# Tuning a minibinder against DUF984, one side chain at a time

The target is DUF984 from Burkholderiales, possibly a single domain of the protein: MRTIWEAYGAAIGRDRSSDFYEPFHFHDNNQGALELATLVLQGTKRGSASLVWTYEHDNKRPPWPGSLSIMTDWLGTPLGIIETRTIEAVPFDDVTAEFAASEGEGDLSLRYWRQGHWDYFTRECRRIGRRPDPRMLVFCERFDLVFAMNPGVPHAPAS

The starting design is a 65-residue minibinder: MRRFRLTDKRIRRRADGSLVVDLRFRNIDADDDGPANRFDIRLIGVSDDDLKDVKLNRGIIEEDN

Structure prediction before any mutation:
Amino acid sequence: MRTIWEAYGAAIGRDRSSDFYEPFHFHDNNQGALELATLVLQGTKRGSASLVWTYEHDNKRPPWPGSLSIMTDWLGTPLGIIETRTIEAVPFDDVTAEFAASEGEGDLSLRYWRQGHWDYFTRECRRIGRRPDPRMLVFCERFDLVFAMNPGVPHAPAS
Amino acid sequence: MRRFRLTDKRIRRRADGSLVVDLRFRNIDADDDGPANRFDIRLIGVSDDDLKDVKLNRGIIEEDN
């Protein structure tokens, strides 16, 4: 089987594997991983948020502008490649309505984003031995989908 | 395995008293400064107290596992 890198390289006419950051799935459960990946594939989700503390706990560098990540489903099946455009860390309470909307979740409101992410980050804090705090730093990443494994879905767009 | 060290830190204070902090890390195991061997982190709107809990601000070396 050809790797997603071989398929992407063929599609763009050059090898970008040196820009590779990681494979990843969204969320901490199967349904959430698929739902958020679907929003990316639909063009609705162009942002993602994570805790700085998680990166520190896991001894992991964050993505950088121009880095390429493989978006997968819960089982690790590649669905596409995203390219990081910007990444900045702000306190949780300072996340903007504009960034919250870029995540494409729910009604796109900051209120919806705060409720969901407070709950999610509380679970992350428990895992890494921290207490959630409105001043905890959040990496706000903006990205573009640059490759989809199945760009021509069975349902043809020009019907 | 790659180990990254904080090599440059810039701090600006905004008019509201909050900080913008730029941290630059470099892979200490590499001979070149290509994009894969460096990364930058920007913290925006942070207080001096916020920085106390940020290990990256203290030059912690990170290993890529």
């Amino acid at each position: 089987m050809r790797t997603i890198w071989e398929a992407y390289g063929a599609a763009i006419g050059r090898d970008r594997s040196s820009d590779f950051y990681e494979p990843f799935h969204f969320h901490d459960n199967n349904q959430g991983a698929l739902e958020l990946a679907t929003l990316v594939l639909q063009g609705t989700k162009r942002g993602s948020a994570s805790l700085v503390w998680t990166y520190e706990h896991d001894n992991k560098r964050p993505p950088w502008p121009g880095s390429l990540s493989i978006m997968t489903d819960w089982l690790g099946t590649p669905l596409g490649i995203i390219e990081t455009r910007t990444i900045e860390a702000v306190p949780f309470d300072d996340v903007t309505a504009e960034f919250a909307a870029s995540e494409g979740e729910g009604d796109l409101s900051l209120r919806y984003w705060r409720q969901g992410h407070w709950d999610y980050f509380t679970r992350e804090c428990r895992r890494i031995g921290r207490r959630p705090d409105p001043r905890m730093l959040v990496f706000c990443e903006r990205f573009d989908l640059v490759f989809a494994m199945n760009p021509g879905v069975p349902h043809a767009p020009a019907s | 395995m790659r180990r990254f060290r904080l090599t440059d830190k810039r701090i600006r204070r905004r008019a509201d008293g909050s900080l913008v902090v730029d941290l630059r890390f470099r892979n200490i195991d590499a001979d070149d400064d290509g994009p894969a061997n460096r990364f930058d982190i920007r913290l925006i709107g942070v207080s001096d107290d916020d920085l106390k809990d940020v290990k990256l601000n203290r030059g912690i070396i990170e290993e890529d596992n």

The binder's third strand pairs with a target strand at Ala89 and lays hydrophobic side chains against the target's Pro62, Leu137 and Phe139. Around this patch, the charged target residues Glu56, Arg61 and Arg135 meet the binder's loops, strands and helix. All structures and binding outcomes here are computer predictions, not measurements. Each mutant is made from the best design so far and compared with it.

## The central strand and a nearby loop

The first replacement is Val54→Asn, in a binder loop where valine only grazes the target's Glu56 and Leu137. Under this change, predicted affinity moves sharply downward. The model cannot place the mutant reliably on the target. Valine's sparse contacts do not explain so large an effect, though it may help hold the loop in shape.

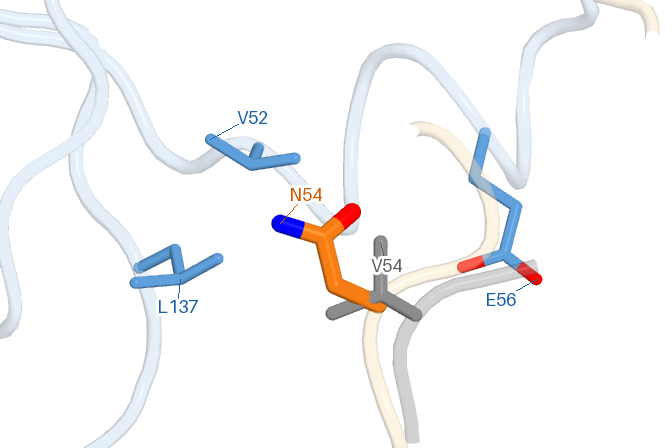
Val54→Asn, with the old side chain in gray, the new one in orange, and the target's Val52, Glu56 and Leu137 in blue. Each close-up shows one of several predicted models, with close polar atoms joined by dashes; only those that persist from model to model count as bonds in the text.

Phe39→Glu alters the binder's third strand, where the ring rests against the target's Arg61 and Pro62. This variant brings a large loss of predicted affinity, and its bound position is uncertain. An acid might seem a natural partner for arginine, but the site probably needs the ring's broad nonpolar face.

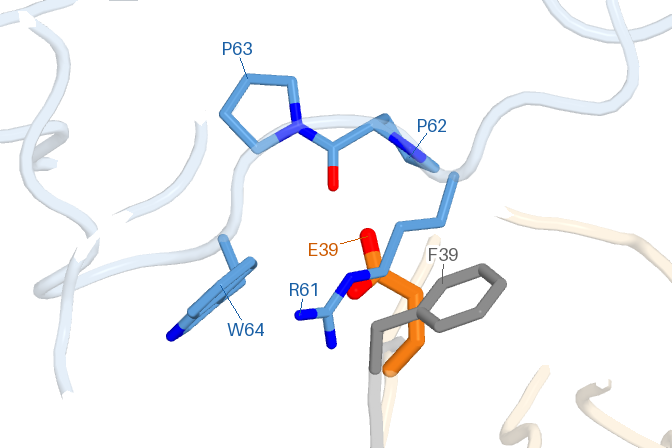
Phe39→Glu, overlaid on the earlier design's pose, with the target's Arg61, Pro62, Pro63 and Trp64.

Along the same strand, Leu43→Val shortens a side chain that touches the target's Leu137. The mutant comes back far down in predicted affinity, with no dependable binding geometry. Both residues are hydrophobic, so the likely difference is reach or shape: valine branches closer to the backbone and fills less space.

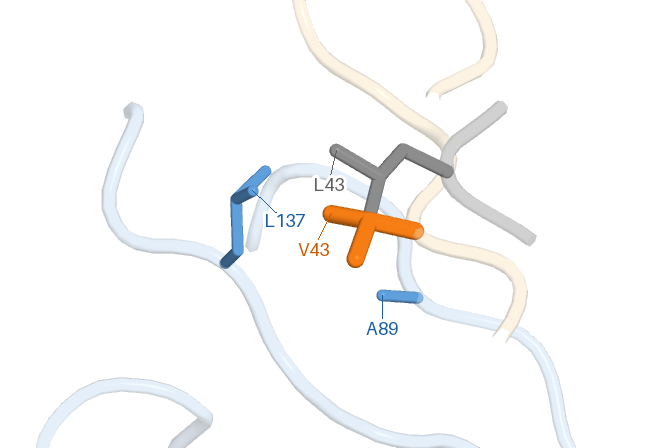
Leu43→Val, overlaid on the earlier design's pose, with the target's Ala89 and Leu137.

## The second strand and the loop beyond it

Phe25→Trp enlarges a ring on the binder's second strand that has no lasting contact with the target. For this replacement, the model expects binding to rise. Tryptophan also stays clear of the target, but elsewhere the binder's Asp53 gains a hydrogen bond to the target's Trp53, and the binder's Leu56 settles against the target's Phe139. The larger ring may act indirectly, by adjusting the binder's own packing. This becomes the best design so far, and Trp25 is carried forward.

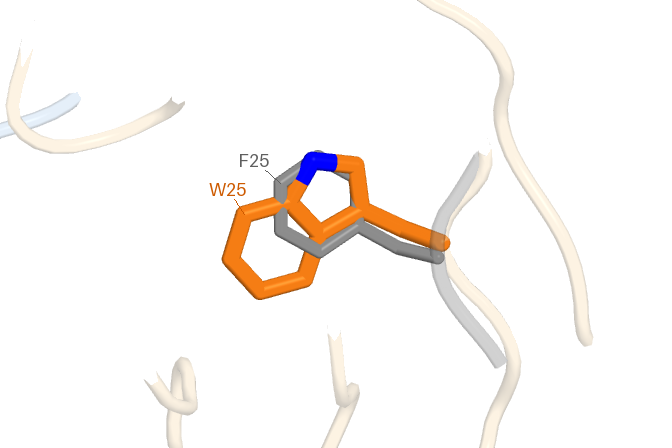
Phe25→Trp, with no target residue near enough to be drawn.

Pro35→Asp changes a binder loop residue that brushes the target's Trp64. Predicted affinity hardly moves. Aspartate forms a hydrogen bond to Trp64 involving the backbone, but any benefit may be offset by the loss of proline's rigidity. Proline stays.

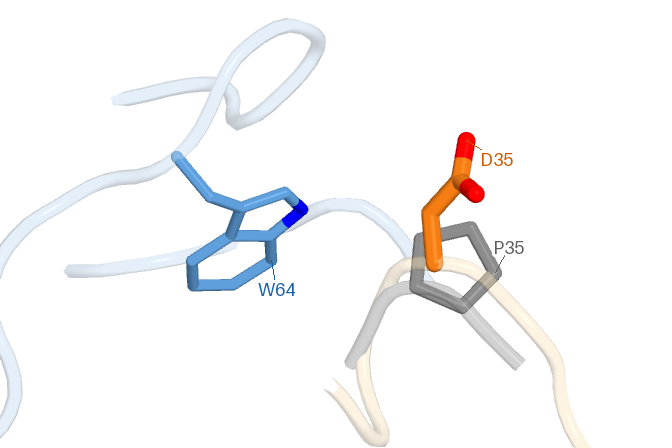
Pro35→Asp beside the target's Trp64.

## The paired strand and its exit

The binder's Ile44 leans on the target's Glu88 and shares a backbone hydrogen bond with the target's Ala89. The variant Ile44→Met shows a large predicted affinity loss. No reliable complex emerges. Isoleucine's branched side chain favors an extended strand, and flexible methionine may support the pairing less well.

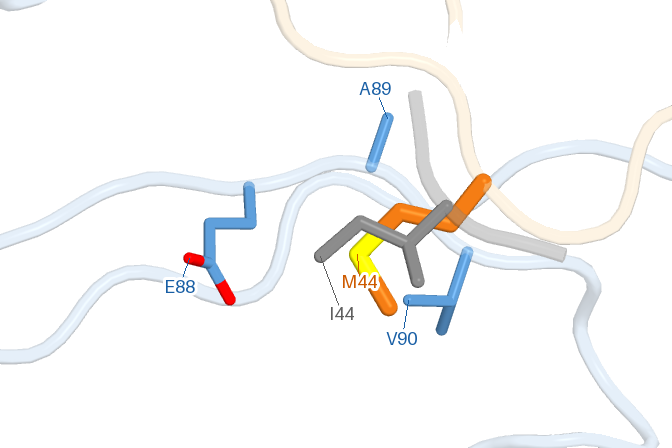
Ile44→Met, overlaid on the earlier design's pose, with the target's Glu88, Ala89 and Val90.

Ser47→Gln lies in the binder loop just past that strand, where serine lightly touches the target's Arg135. Predicted affinity is down for this mutant. Glutamine engages Arg135 no more closely, and the hydrogen bond from the binder's Asp53 to the target's Trp53 disappears. Serine often caps the start of a helix, so replacing it may unsettle the helix that carries Asp53.

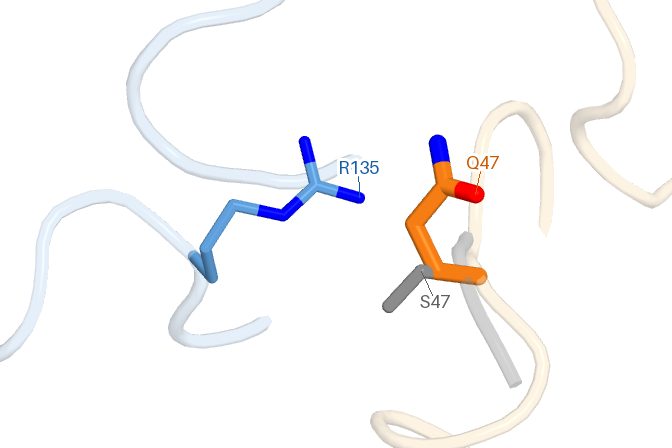
Ser47→Gln beside the target's Arg135.

## Around the target's Arg61

Ala36→Asp adds an acid to a binder loop at a position that has a backbone hydrogen bond with the target's Arg61. Here the model expects binding to hold. Aspartate keeps that bond and adds a salt bridge to Arg61, while the binder's Asp53 loses its bond to the target's Trp53. The changes may cancel, or the salt bridge may be worth little in competition with water. Alanine is retained.

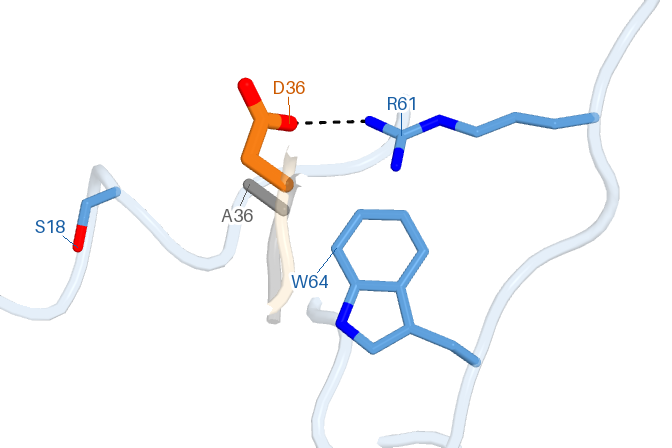
Ala36→Asp with the target's Ser18, Arg61 and Trp64.

Glu63→Asn removes an acid from the binder's fourth strand, where glutamate lies against the target's Arg61 and forms a salt bridge with it. Under this replacement, computed affinity stays about where it was. Asparagine only skims the target's Asn59, Lys60 and Arg61, and both contacts that arrived with Trp25 vanish. Those contacts may therefore not be the whole reason Trp25 helps, and the salt bridge looks dispensable. The design keeps Glu63.

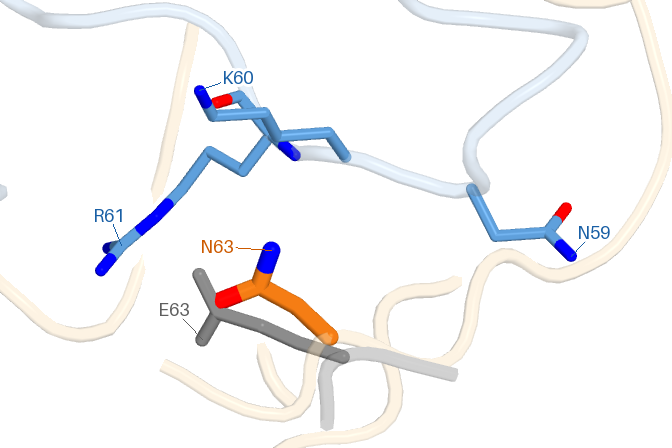
Glu63→Asn with the target's Asn59, Lys60 and Arg61.

## The strand edge and the helix

Arg42→Ala trims a residue on the binder's third strand whose backbone pairs with the target's Ala89. The result is a large loss in predicted affinity, and the model finds no trustworthy placement. Alanine can make the same backbone bond, so that contact alone does not explain the loss. Its weaker preference for strands, or the missing positive charge near the target's Glu88, could contribute.

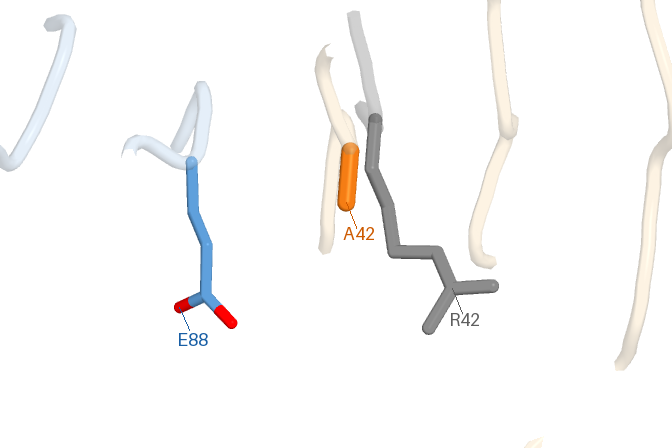
Arg42→Ala beside the target's Glu88.

Asp50→Pro falls in the binder's helix, where aspartate rests against the target's Arg135 and pairs with its charge. This mutant registers a steep drop in predicted affinity. Its docking is too uncertain to interpret. Proline removes both the charge and a backbone hydrogen bond donor, so a lost salt bridge and a distorted helix are both plausible causes.

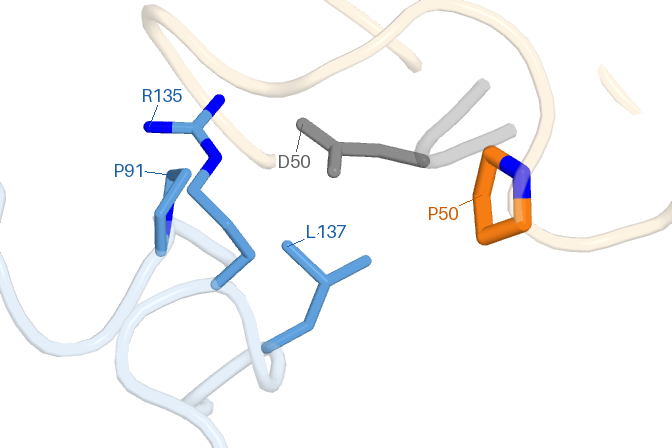
Asp50→Pro, overlaid on the earlier design's pose, with the target's Pro91, Arg135 and Leu137.

## The loop facing the target's helix

Leu56→Phe changes a binder loop residue that touches the target's Glu56 and Phe139 and has a backbone hydrogen bond with that glutamate. For this replacement, the model expects binding to rise. Phenylalanine preserves those contacts and also reaches the target's Val52 and Tyr55, probably filling a hydrophobic hollow more completely. Elsewhere, the binder's Leu43 and Asp50 no longer sit snugly against the target's Leu137 and Arg135, respectively. The best design so far now carries Trp25 and Phe56.

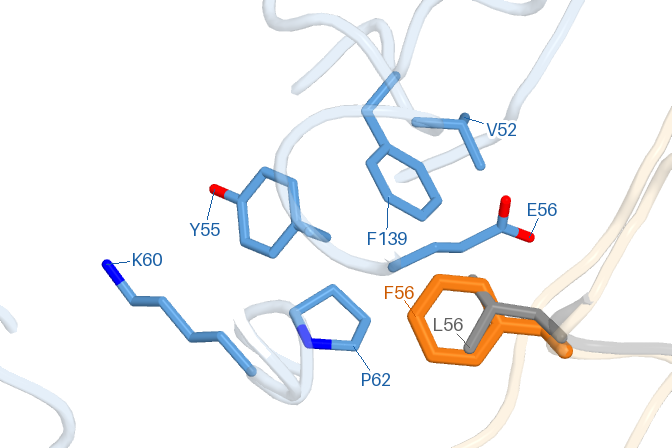
Leu56→Phe among the target's Val52, Tyr55, Glu56, Lys60, Pro62 and Phe139.

Val54→Asn returns on this new background, with the binder's valine still in glancing contact with the target's Glu56 and Leu137. Predicted affinity moves far downward. Asparagine makes its own hydrogen bond to Glu56, but the binder's Lys55 and Phe56 lose their backbone bonds to that residue, and the binder's Asp53 lets go of the target's Trp53. Both Val54→Asn mutants fit the idea that valine holds the loop in a shape that presents its backbone to the target.

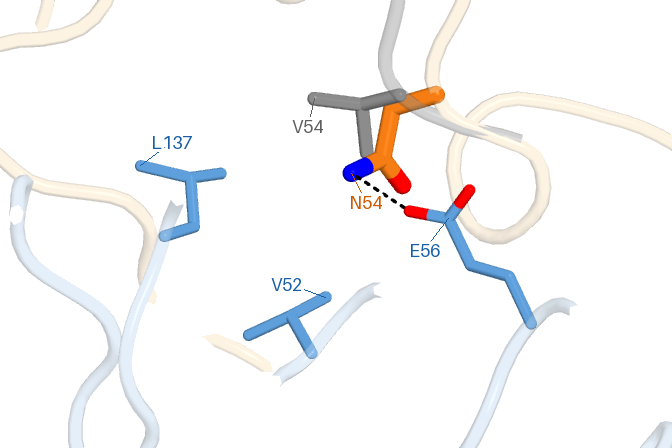
Val54→Asn with the target's Val52, Glu56 and Leu137.

Next door in the binder, Lys55→Tyr replaces a residue that lies along the target's Glu56 and has a backbone hydrogen bond to it. The variant gives a large predicted affinity loss. Tyrosine keeps both interactions, so the contacts offer no explanation. One possibility is that lysine's positive charge matters beside the acidic Glu56 even without a direct salt bridge.

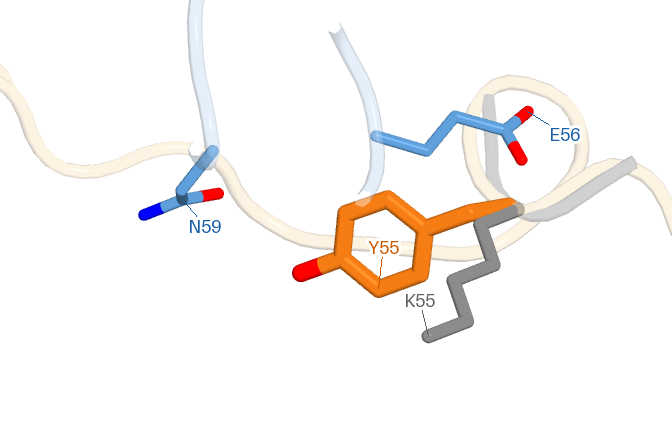
Lys55→Tyr with the target's Glu56 and Asn59.

## Against the target's Leu137

Val46→Leu lengthens a side chain at the end of the binder's third strand, where valine sits against the target's Leu137. The prediction puts affinity sharply down. Leucine still meets Leu137, and the binder's Arg42 and Asp50 even gain packing against the target's Glu88 and Arg135, respectively. These contacts do not account for the drop, but leucine may fit the space or the strand less comfortably than compact valine.

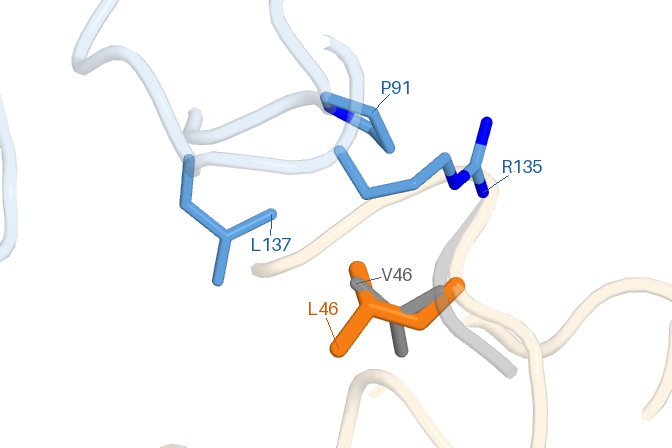
Val46→Leu with the target's Pro91, Arg135 and Leu137.

## The first strand and the helix surface

Arg5→Glu reverses a charge on the binder's first strand, at a position with no persistent target contact. The model expects binding to hold. Glutamate does not engage the target either, which probably explains why the charge matters so little. Arginine stays.

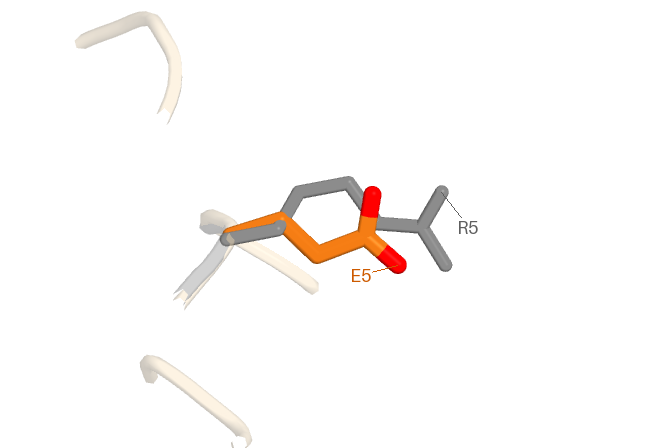
Arg5→Glu, with no target residue close enough to show.

Asp48→Glu lengthens an acid in the binder's helix that has no regular partner on the target. Under this replacement, predicted affinity is essentially unmoved. Glutamate keeps the charge and likewise finds no partner, so the interface probably sees little difference. The change is not carried forward.

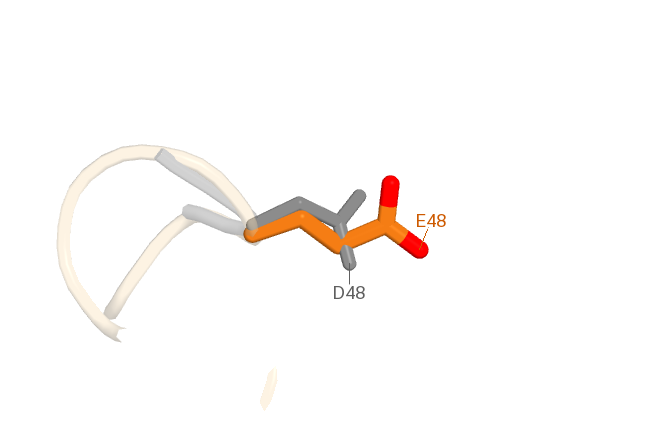
Asp48→Glu, with no target residue within drawing range.

Phe4→Tyr adds a hydroxyl to a ring on the binder's first strand that rests on the target's Arg61. This variant is roughly at parity with the best design so far in predicted affinity. Tyrosine makes only faint contact with Arg61, while the binder's Asp50 regains its packing on the target's Arg135. These small shifts may balance out, and phenylalanine remains.

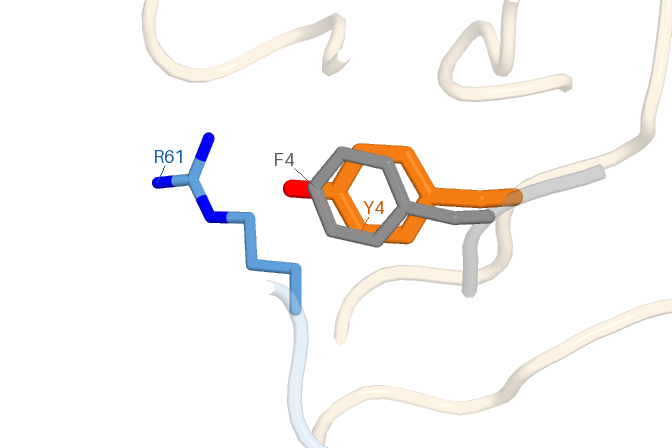
Phe4→Tyr beside the target's Arg61.

## The whole interface

The best design overall combines Phe25→Trp and Leu56→Phe, and is predicted to bind far better than the start, in a complex the model places with confidence.

Its sequence is: MRRFRLTDKRIRRRADGSLVVDLRWRNIDADDDGPANRFDIRLIGVSDDDLKDVKFNRGIIEEDN

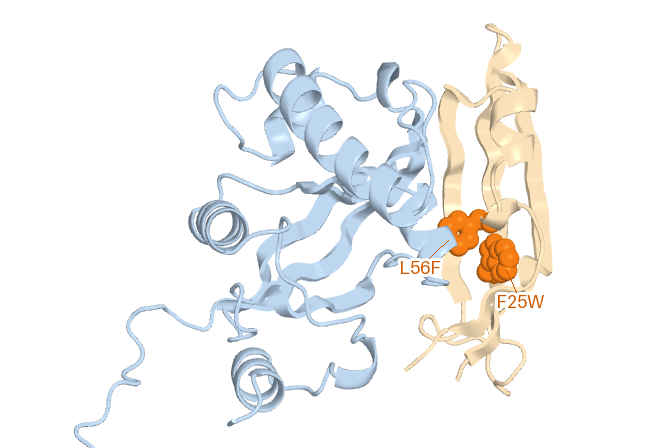
The final complex, with the target in pale blue, the binder in pale orange, and the side chains from Phe25→Trp and Leu56→Phe as orange spheres.

The predictions favor a binder whose third strand pairs with the target's Ala89 through the backbones of Arg42 and Ile44. Along that strand, they favor an aromatic Phe39 against the target's Arg61 and Pro62, a branched Ile44 beside its Glu88, and a compact Val46 on its Leu137. The binder's Ile41, never varied, covers the target's Pro62 and Phe139. Even conservative replacements at binder positions 43, 44 and 46 carry large predicted costs, as do an acid at 39 and alanine at 42.

Facing the target's helix, the predictions favor nonpolar Val54, positively charged Lys55 and aromatic Phe56 in the binder. This loop hydrogen bonds through its backbone to the target's Glu56 and sets the ring among the target's Val52, Tyr55 and Phe139. The binder's acidic Asp50 pairs with the target's Arg135, and its bulky Trp25 appears to support the interface from a distance.

In the binder's helix and adjoining loops, the replacements to avoid are glutamine at 47, proline at 50, asparagine at 54 and tyrosine at 55. Adding or removing a salt bridge to the target's Arg61 changes predicted binding little. Above all, the predictions favor well-fitted nonpolar side chains on a strand and loop that keep their backbone hydrogen bonds to the target.